Student: The target is a bacterial 5-carboxymethyl-2-hydroxymuconate isomerase: MPHFVVDCSAEILQHHSEEAIALQLHRVAAASDLFDIGDIKVRLNPYAKYLVGGKPEPFIHVFASIMQGRTIEQRAALSRAVVEKLVELFPHVPNIAMNVSEFEKATYCNRSMLQPPC

The starting design is a 69-residue minibinder: GLSDEELYDLLMPELDAVQREYGRLIAEAEARGDEAEAERLRAEFHPIRDALTRAALEVLERIIRARRQ

In silico complex, binder last:
Amino acid sequence: MPHFVVDCSAEILQHHSEEAIALQLHRVAAASDLFDIGDIKVRLNPYAKYLVGGKPEPFIHVFASIMQGRTIEQRAALSRAVVEKLVELFPHVPNIAMNVSEFEKATYCNRSMLQPPC
Amino acid sequence: GLSDEELYDLLMPELDAVQREYGRLIAEAEARGDEAEAERLRAEFHPIRDALTRAALEVLERIIRARRQ
Repeated sequence: MPHFVVDCSAEILQHHSEEAIALQLHRVAAASDLFDIGDIKVRLNPYAKYLVGGKPEPFIHVFASIMQGRTIEQRAALSRAVVEKLVELFPHVPNIAMNVSEFEKATYCNRSMLQPPC
Repeated sequence: GLSDEELYDLLMPELDAVQREYGRLIAEAEARGDEAEAERLRAEFHPIRDALTRAALEVLERIIRARRQ
């Protein structure tokens, strides 16, 4: 159920593969103990064209969407851990950030929720 | 014999260490304008990174499968 969507400048992939980045972020998310490890979803959207402050400056932004019910402190710790990892992997990228938003339980649906109760 | 959890806990720190060391060496080469050395380092690094990543993904898949049984 948690989604980590990485928007980034494509040039960051010169040093790391998408798969390796996704795996590192998957591990950070798993280490938070907020999620079932098998439910964590990570994907990258590399952009060829972009502006940061009017210039094509490298950037990484993680949009995380998680189920409601975690505390502000838990969400802040998650974003900090992910950004710290990205800074370690990309020490020369000046624009690295993450935000954490929540799914509303009442409007969330997945395939398993369509199964009859036992 | 190592468990899948033990193997994953060995592979992931190794991948992290390799990425940090090569990231440092490549950044240093780029900072001094030595693009030939930077490219040589990338060519050395990428196969190692990819092999560790693939191994870690295979182990992770087994861990997740075992927990869902």

Where do they meet?

Tutor: At a mostly helical site. The binder's first helix faces target residues including L23, Q24, R27, K85 and E88, while its second runs from the target's S17 past E19 and H26 to I37 and G38. Every structure and outcome here is computed, not measured.

Student: Binder M12, in the first helix, rests against target L23, Q24 and R27. Does M12D improve complementarity at the interface?

Tutor: No, predicted binding worsens, and no reliable pose emerges. Aspartate is probably too short and polar to cover L23 as methionine does.

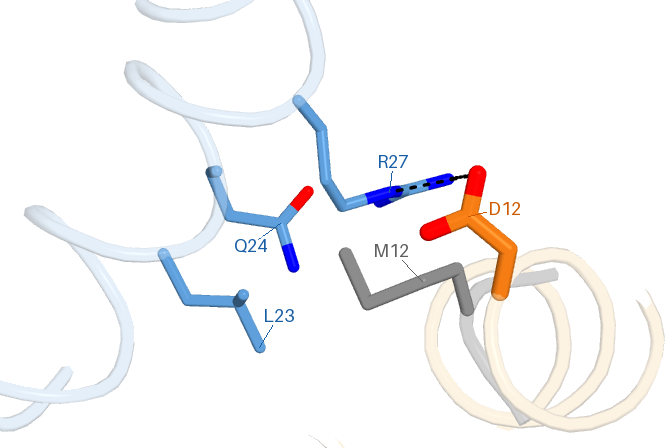
M12D, with the old side chain gray, the new one orange, and target L23, Q24 and R27 blue. Throughout, dashed lines are the polar contacts of just the one model drawn; a bond that most other predictions lack is treated as absent in the text.

Student: I64, in the second helix, touches target I37 and G38. Would I64H tighten or loosen the grip?

Tutor: Loosen it greatly, in the prediction, leaving the binder's placement uncertain. This patch seems to prefer an aliphatic side chain to a polar ring.

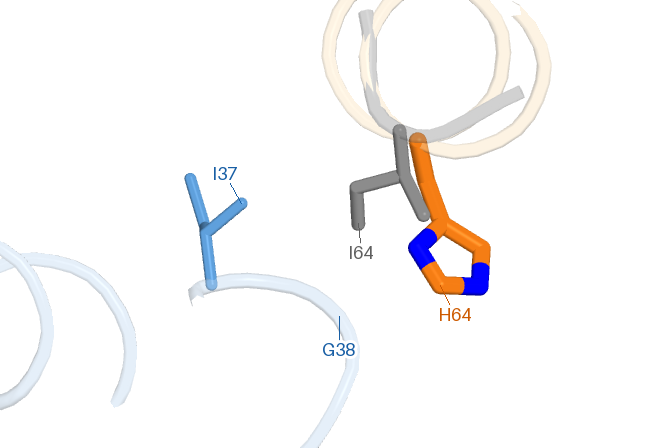
I64H laid onto the earlier pose, beside target I37 and G38.

Student: L57, on the same helix, lies against target E19 and L23. Does L57E make this a better binder?

Tutor: No, it is predicted to be a far worse one, with no dependable pose. Glutamate likely sacrifices hydrophobic contact with L23 while bringing a like charge toward E19.

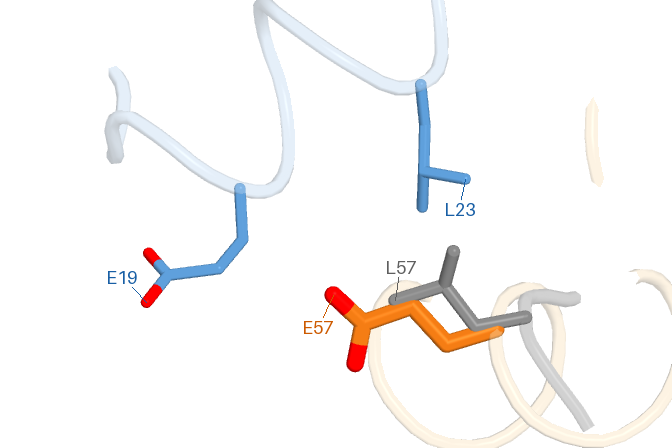
L57E beside target E19 and L23.

Student: One turn back, T53 touches target E19. Does T53L improve the fit?

Tutor: No, modelled binding worsens sharply. The new contacts are uncertain, but this spot may depend on threonine's particular shape.

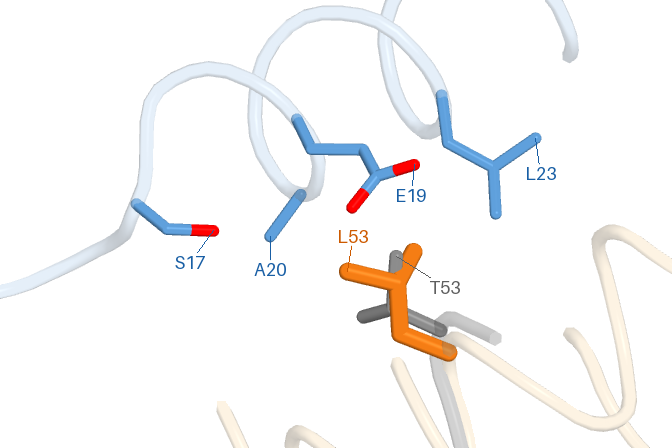
T53L with target S17, E19, A20 and L23.

Student: D9, in the first helix, only grazes target R27. Would D9Q tighten or loosen the grip?

Tutor: Neither, likely, going by the prediction. Q9 finds no lasting partner. Elsewhere, binder D16 gains a hydrogen bond to target Q24 and a salt bridge with R27, and binder F45 meets target H16. These bring no net benefit, so the starting design remains the current lead.

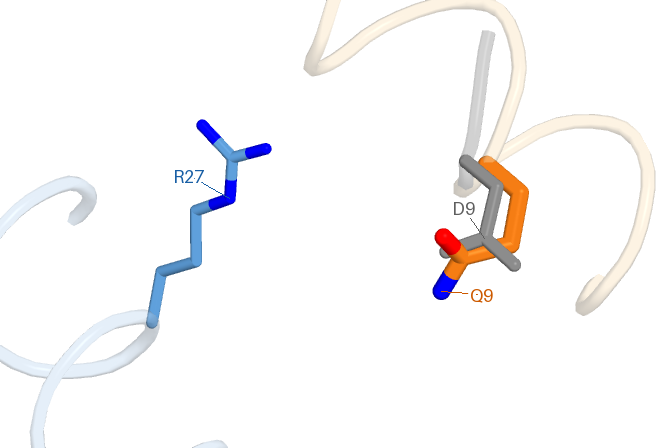
D9Q near target R27.

Student: Its neighbour Y8 brushes target L23 and R27. Does Y8N make a better binder?

Tutor: No, a worse one is expected, and its pose is unresolved. The ring may shelter the interface's edge, or asparagine may weaken the helix.

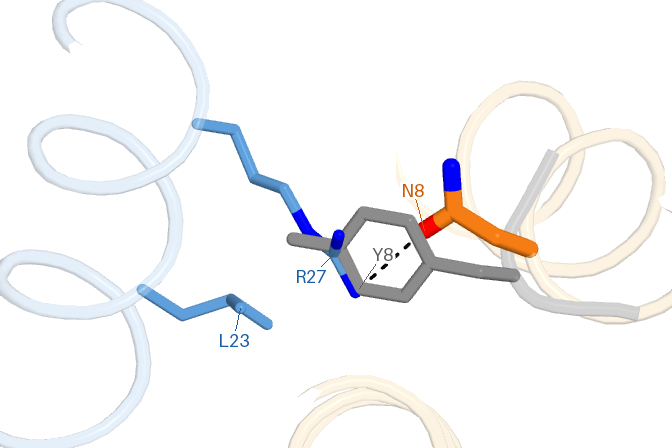
Y8N near target L23 and R27.

Student: Back at binder I64, against target I37 and G38, does I64E improve complementarity?

Tutor: No, computed binding is far worse, with no clear placement. Like histidine, glutamate puts a polar group where nonpolar packing appears to be needed.

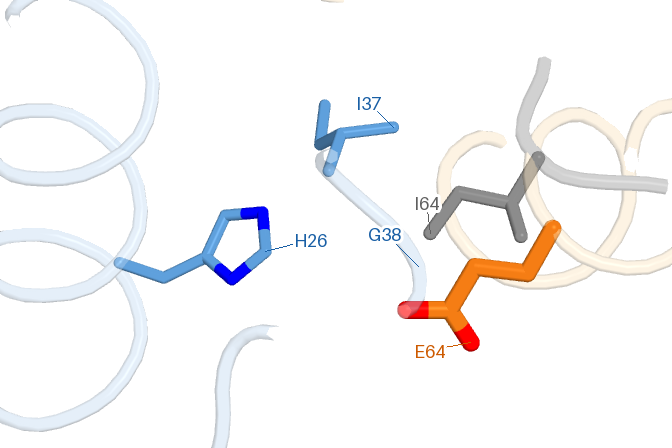
I64E with target H26, I37 and G38.

Student: Would T53S, trimming the threonine that touches target E19, tighten or loosen the grip?

Tutor: Loosen it a great deal, by prediction, and the pose becomes doubtful. Serine keeps the hydroxyl, which suggests that threonine's methyl group and branched shape matter.

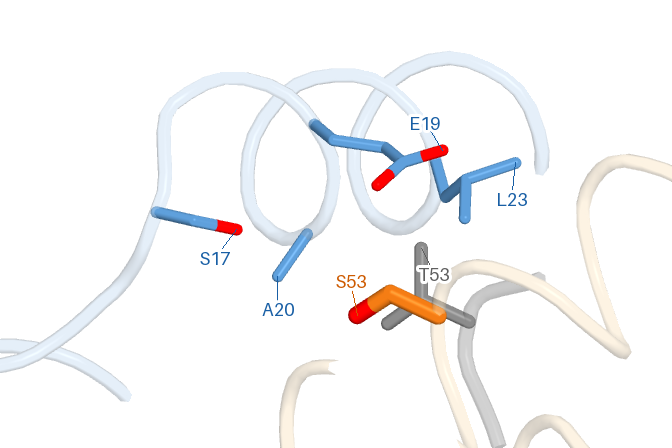
T53S with target S17, E19, A20 and L23.

Student: L60, in the second helix, sits against target H26 and I37. Does L60K make a better binder?

Tutor: No, a much worse one in the model, with no trustworthy contacts to inspect. Burying lysine's charge against those residues is probably costly.

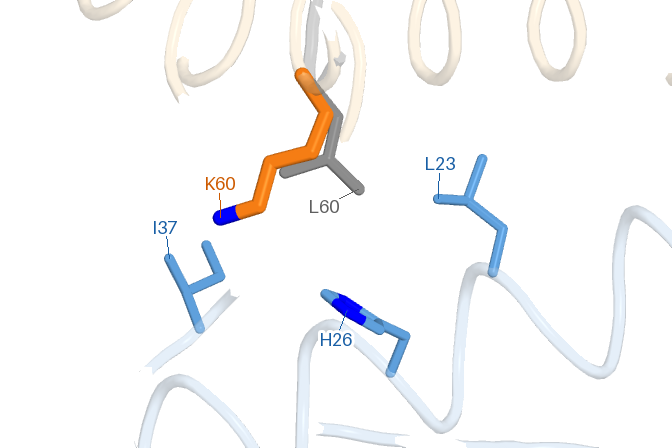
L60K laid onto the earlier pose, with target L23, H26 and I37.

Student: D50, also in the second helix, has no consistent target contact. Does D50N improve the match between the surfaces?

Tutor: No, predicted binding worsens, and the placement becomes unsure. The contacts don't explain this loss.

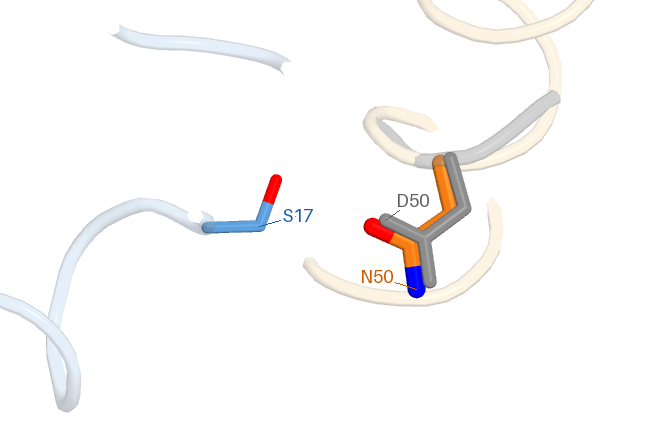
D50N near target S17.

Student: Would L60R, replacing that leucine against target H26 and I37, tighten or loosen the hold?

Tutor: Loosen it severely, the prediction says, again without a settled pose. Both long, positive replacements fare badly, so the position probably needs a compact hydrophobic group.

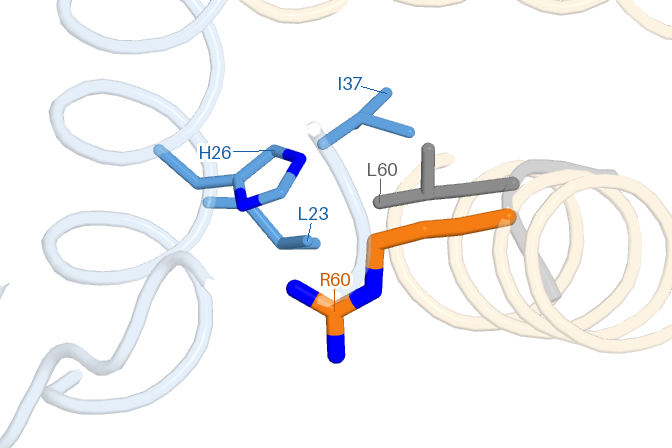
L60R with target L23, H26 and I37.

Student: T53W puts a large ring where threonine meets target E19. Does it make a better binder?

Tutor: No, a worse one is predicted, though the loss is smaller than with leucine or serine. No reliable pose shows why. Size alone can't order these results, but threonine suits the position best of the four.

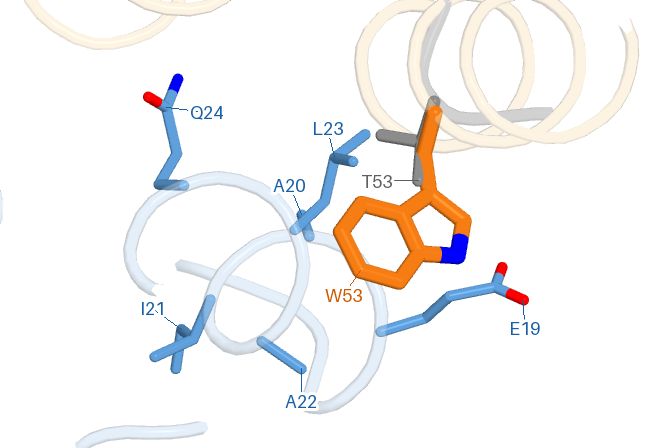
T53W laid onto the earlier pose, with target residues E19 through Q24.

Student: A36, in the second helix, has no regular partner on the target. Does A36E improve complementarity?

Tutor: No, computed binding is essentially unchanged. The glutamate finds no partner either, presumably because it lies too far from the target.

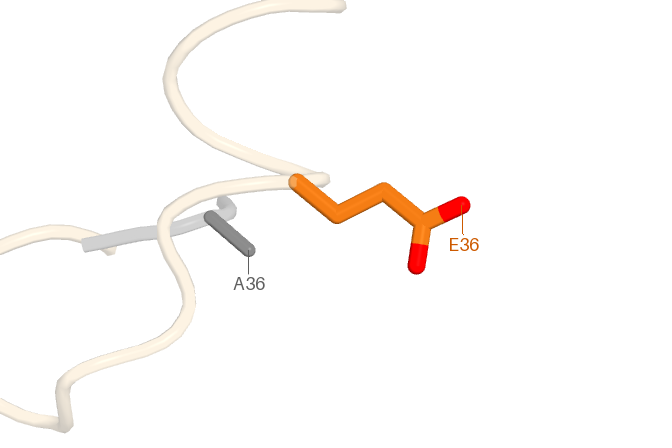
A36E, with no target residue close enough to draw.

Student: R68, near the binder's end, hydrogen-bonds to the backbone of target G38 and forms a salt bridge with D39. Would R68L tighten or loosen the grip?

Tutor: The modelled grip loosens greatly, and the mutant has no convincing pose. Leucine can make neither polar interaction, so this end of the helix may lose its anchor.

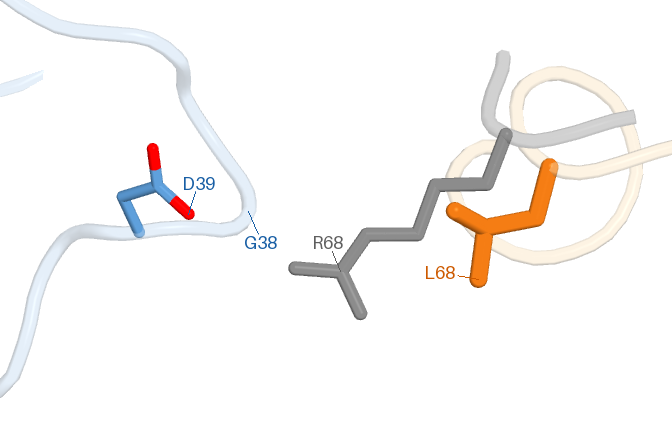
R68L laid onto the earlier pose, beside target G38 and D39.

Student: R20, in the first helix, leans on target E88 and pairs with its charge. Does R20A make a better binder?

Tutor: No, it is predicted to be about the same. Alanine loses that contact, while binder D16 gains a hydrogen bond to target Q24 and a salt bridge with R27. Those may compensate, or the original bridge may contribute little. The current lead is still the starting design.

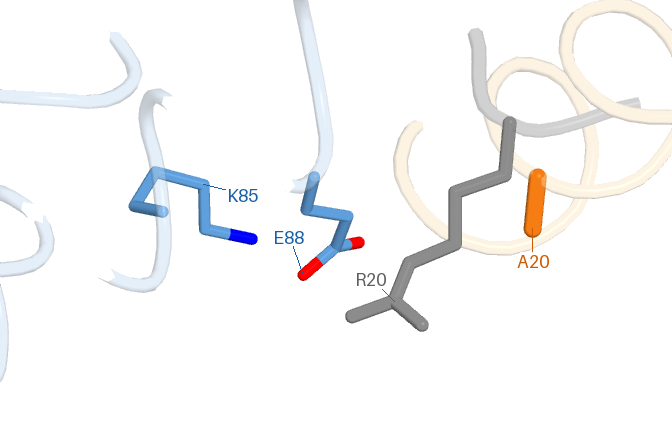
R20A near target K85 and E88.

Student: P13 lies within the first helix and touches target R27. Does P13S improve the fit?

Tutor: Yes, predicted binding improves. Serine has no lasting target contact itself, but binder Y8 now settles against target L23, and binder D16 hydrogen-bonds to target Q24. Proline lacks the backbone NH used in helical hydrogen bonds, so replacing it may let the helix seat better. This mutant becomes the current lead.

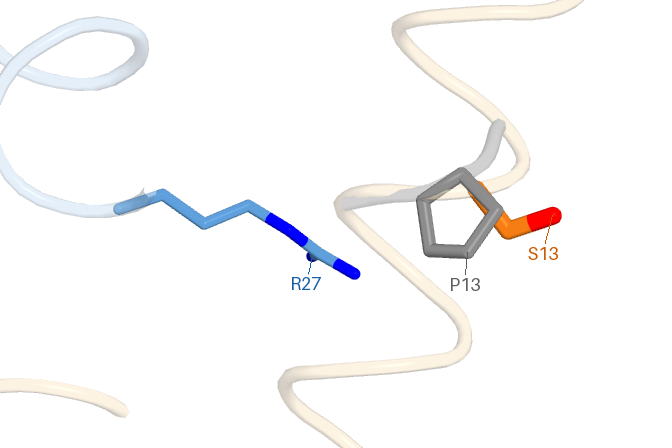
P13S near target R27.

Student: With P13S carried forward, take P47 in the second helix, which makes no sustained target contact. Would P47G tighten or loosen the grip?

Tutor: Loosen it greatly, according to the model. Glycine has no steady contact either, but the pose shifts. Binder R20 loses its bridge to target E88, binder T53 leaves target A20, and binder D16 moves from the like charge of E88. Flexible glycine may unsettle a geometry that proline maintains, and the current lead keeps P47.

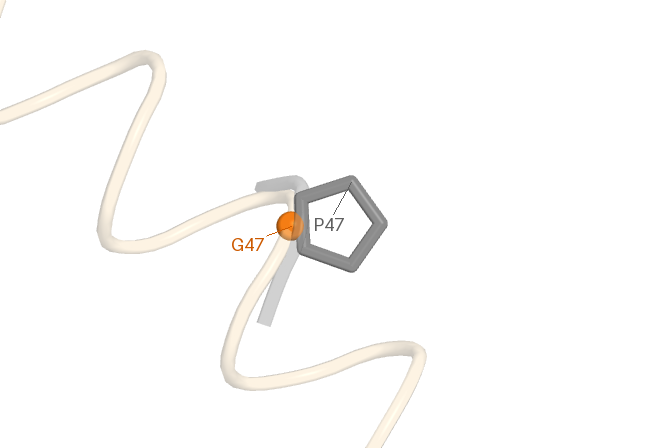
P47G, with the old binder laid onto the new pose and no target residue close enough to draw.

Student: In the current lead, second-helix R49 hydrogen-bonds to the backbone of target H15 and touches H16, S17 and A20. Does R49E make a better binder?

Tutor: Yes, a far better one is predicted. Glutamate hydrogen-bonds to target H16 and the S17 backbone while staying against H16 and A20. Binder H46 also gains contact with target H15, and binder D16 no longer sits close to target E88. The loop probably suits a short hydrogen-bond acceptor better than a long donor. P13S/R49E becomes the current lead.

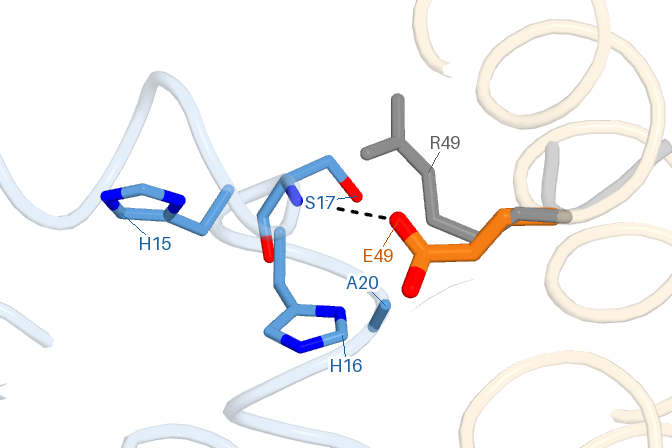
R49E with target H15, H16, S17 and A20.

Student: Nearby, binder H46 now touches target H15 and hydrogen-bonds to the Q14 backbone. Does H46I improve complementarity?

Tutor: No, expected binding stays about level. Isoleucine keeps neither contact, which suggests they add little, and the edit is not carried forward.

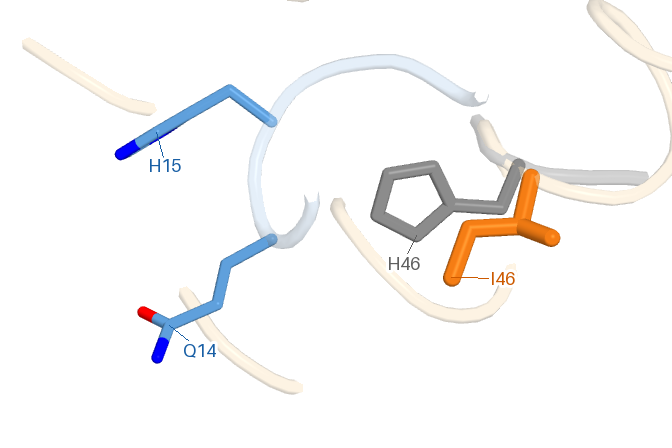
H46I near target Q14 and H15.

Student: Which design comes out best overall?

Tutor: P13S/R49E, which has a confidently modelled interface and is predicted to bind far better than the start: GLSDEELYDLLMSELDAVQREYGRLIAEAEARGDEAEAERLRAEFHPIEDALTRAALEVLERIIRARRQ

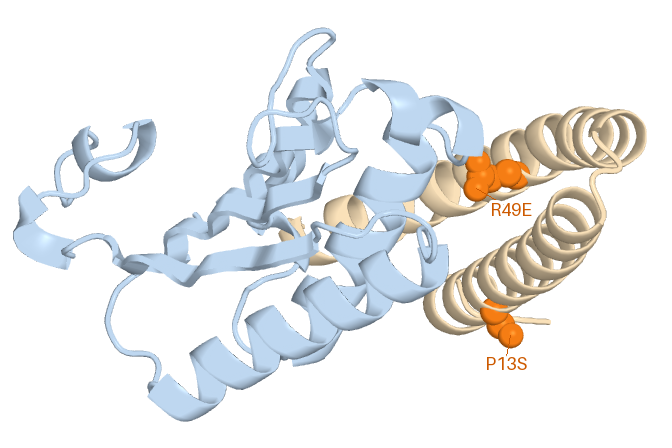
The final complex, with the target pale blue, the binder pale orange, and the side chains changed by P13S/R49E as orange spheres.

Student: So what does this target want from a binder?

Tutor: The predictions favor a hydrophobic strip with polar anchors at its ends. Binder M12 and L57, helped by Y8, cover target L23, while binder L60 and I64 cover the patch formed by target H26, I37 and G38. Charged or small polar side chains are best avoided along this strip, as is histidine at 64. At one end, the predictions favor glutamate at binder position 49, hydrogen-bonding to the target's H16 and S17. At the other, they favor arginine at 68, reaching the backbone of target G38.

They also favor keeping the binder's T53 and D50, though the reasons are less clear. Prolines need judging individually, since serine is preferred to proline at 13, but proline is strongly preferred to glycine at 47. Binder positions 9, 20, 36 and 46 each tolerate the edit tried, so they look like the safer places to vary.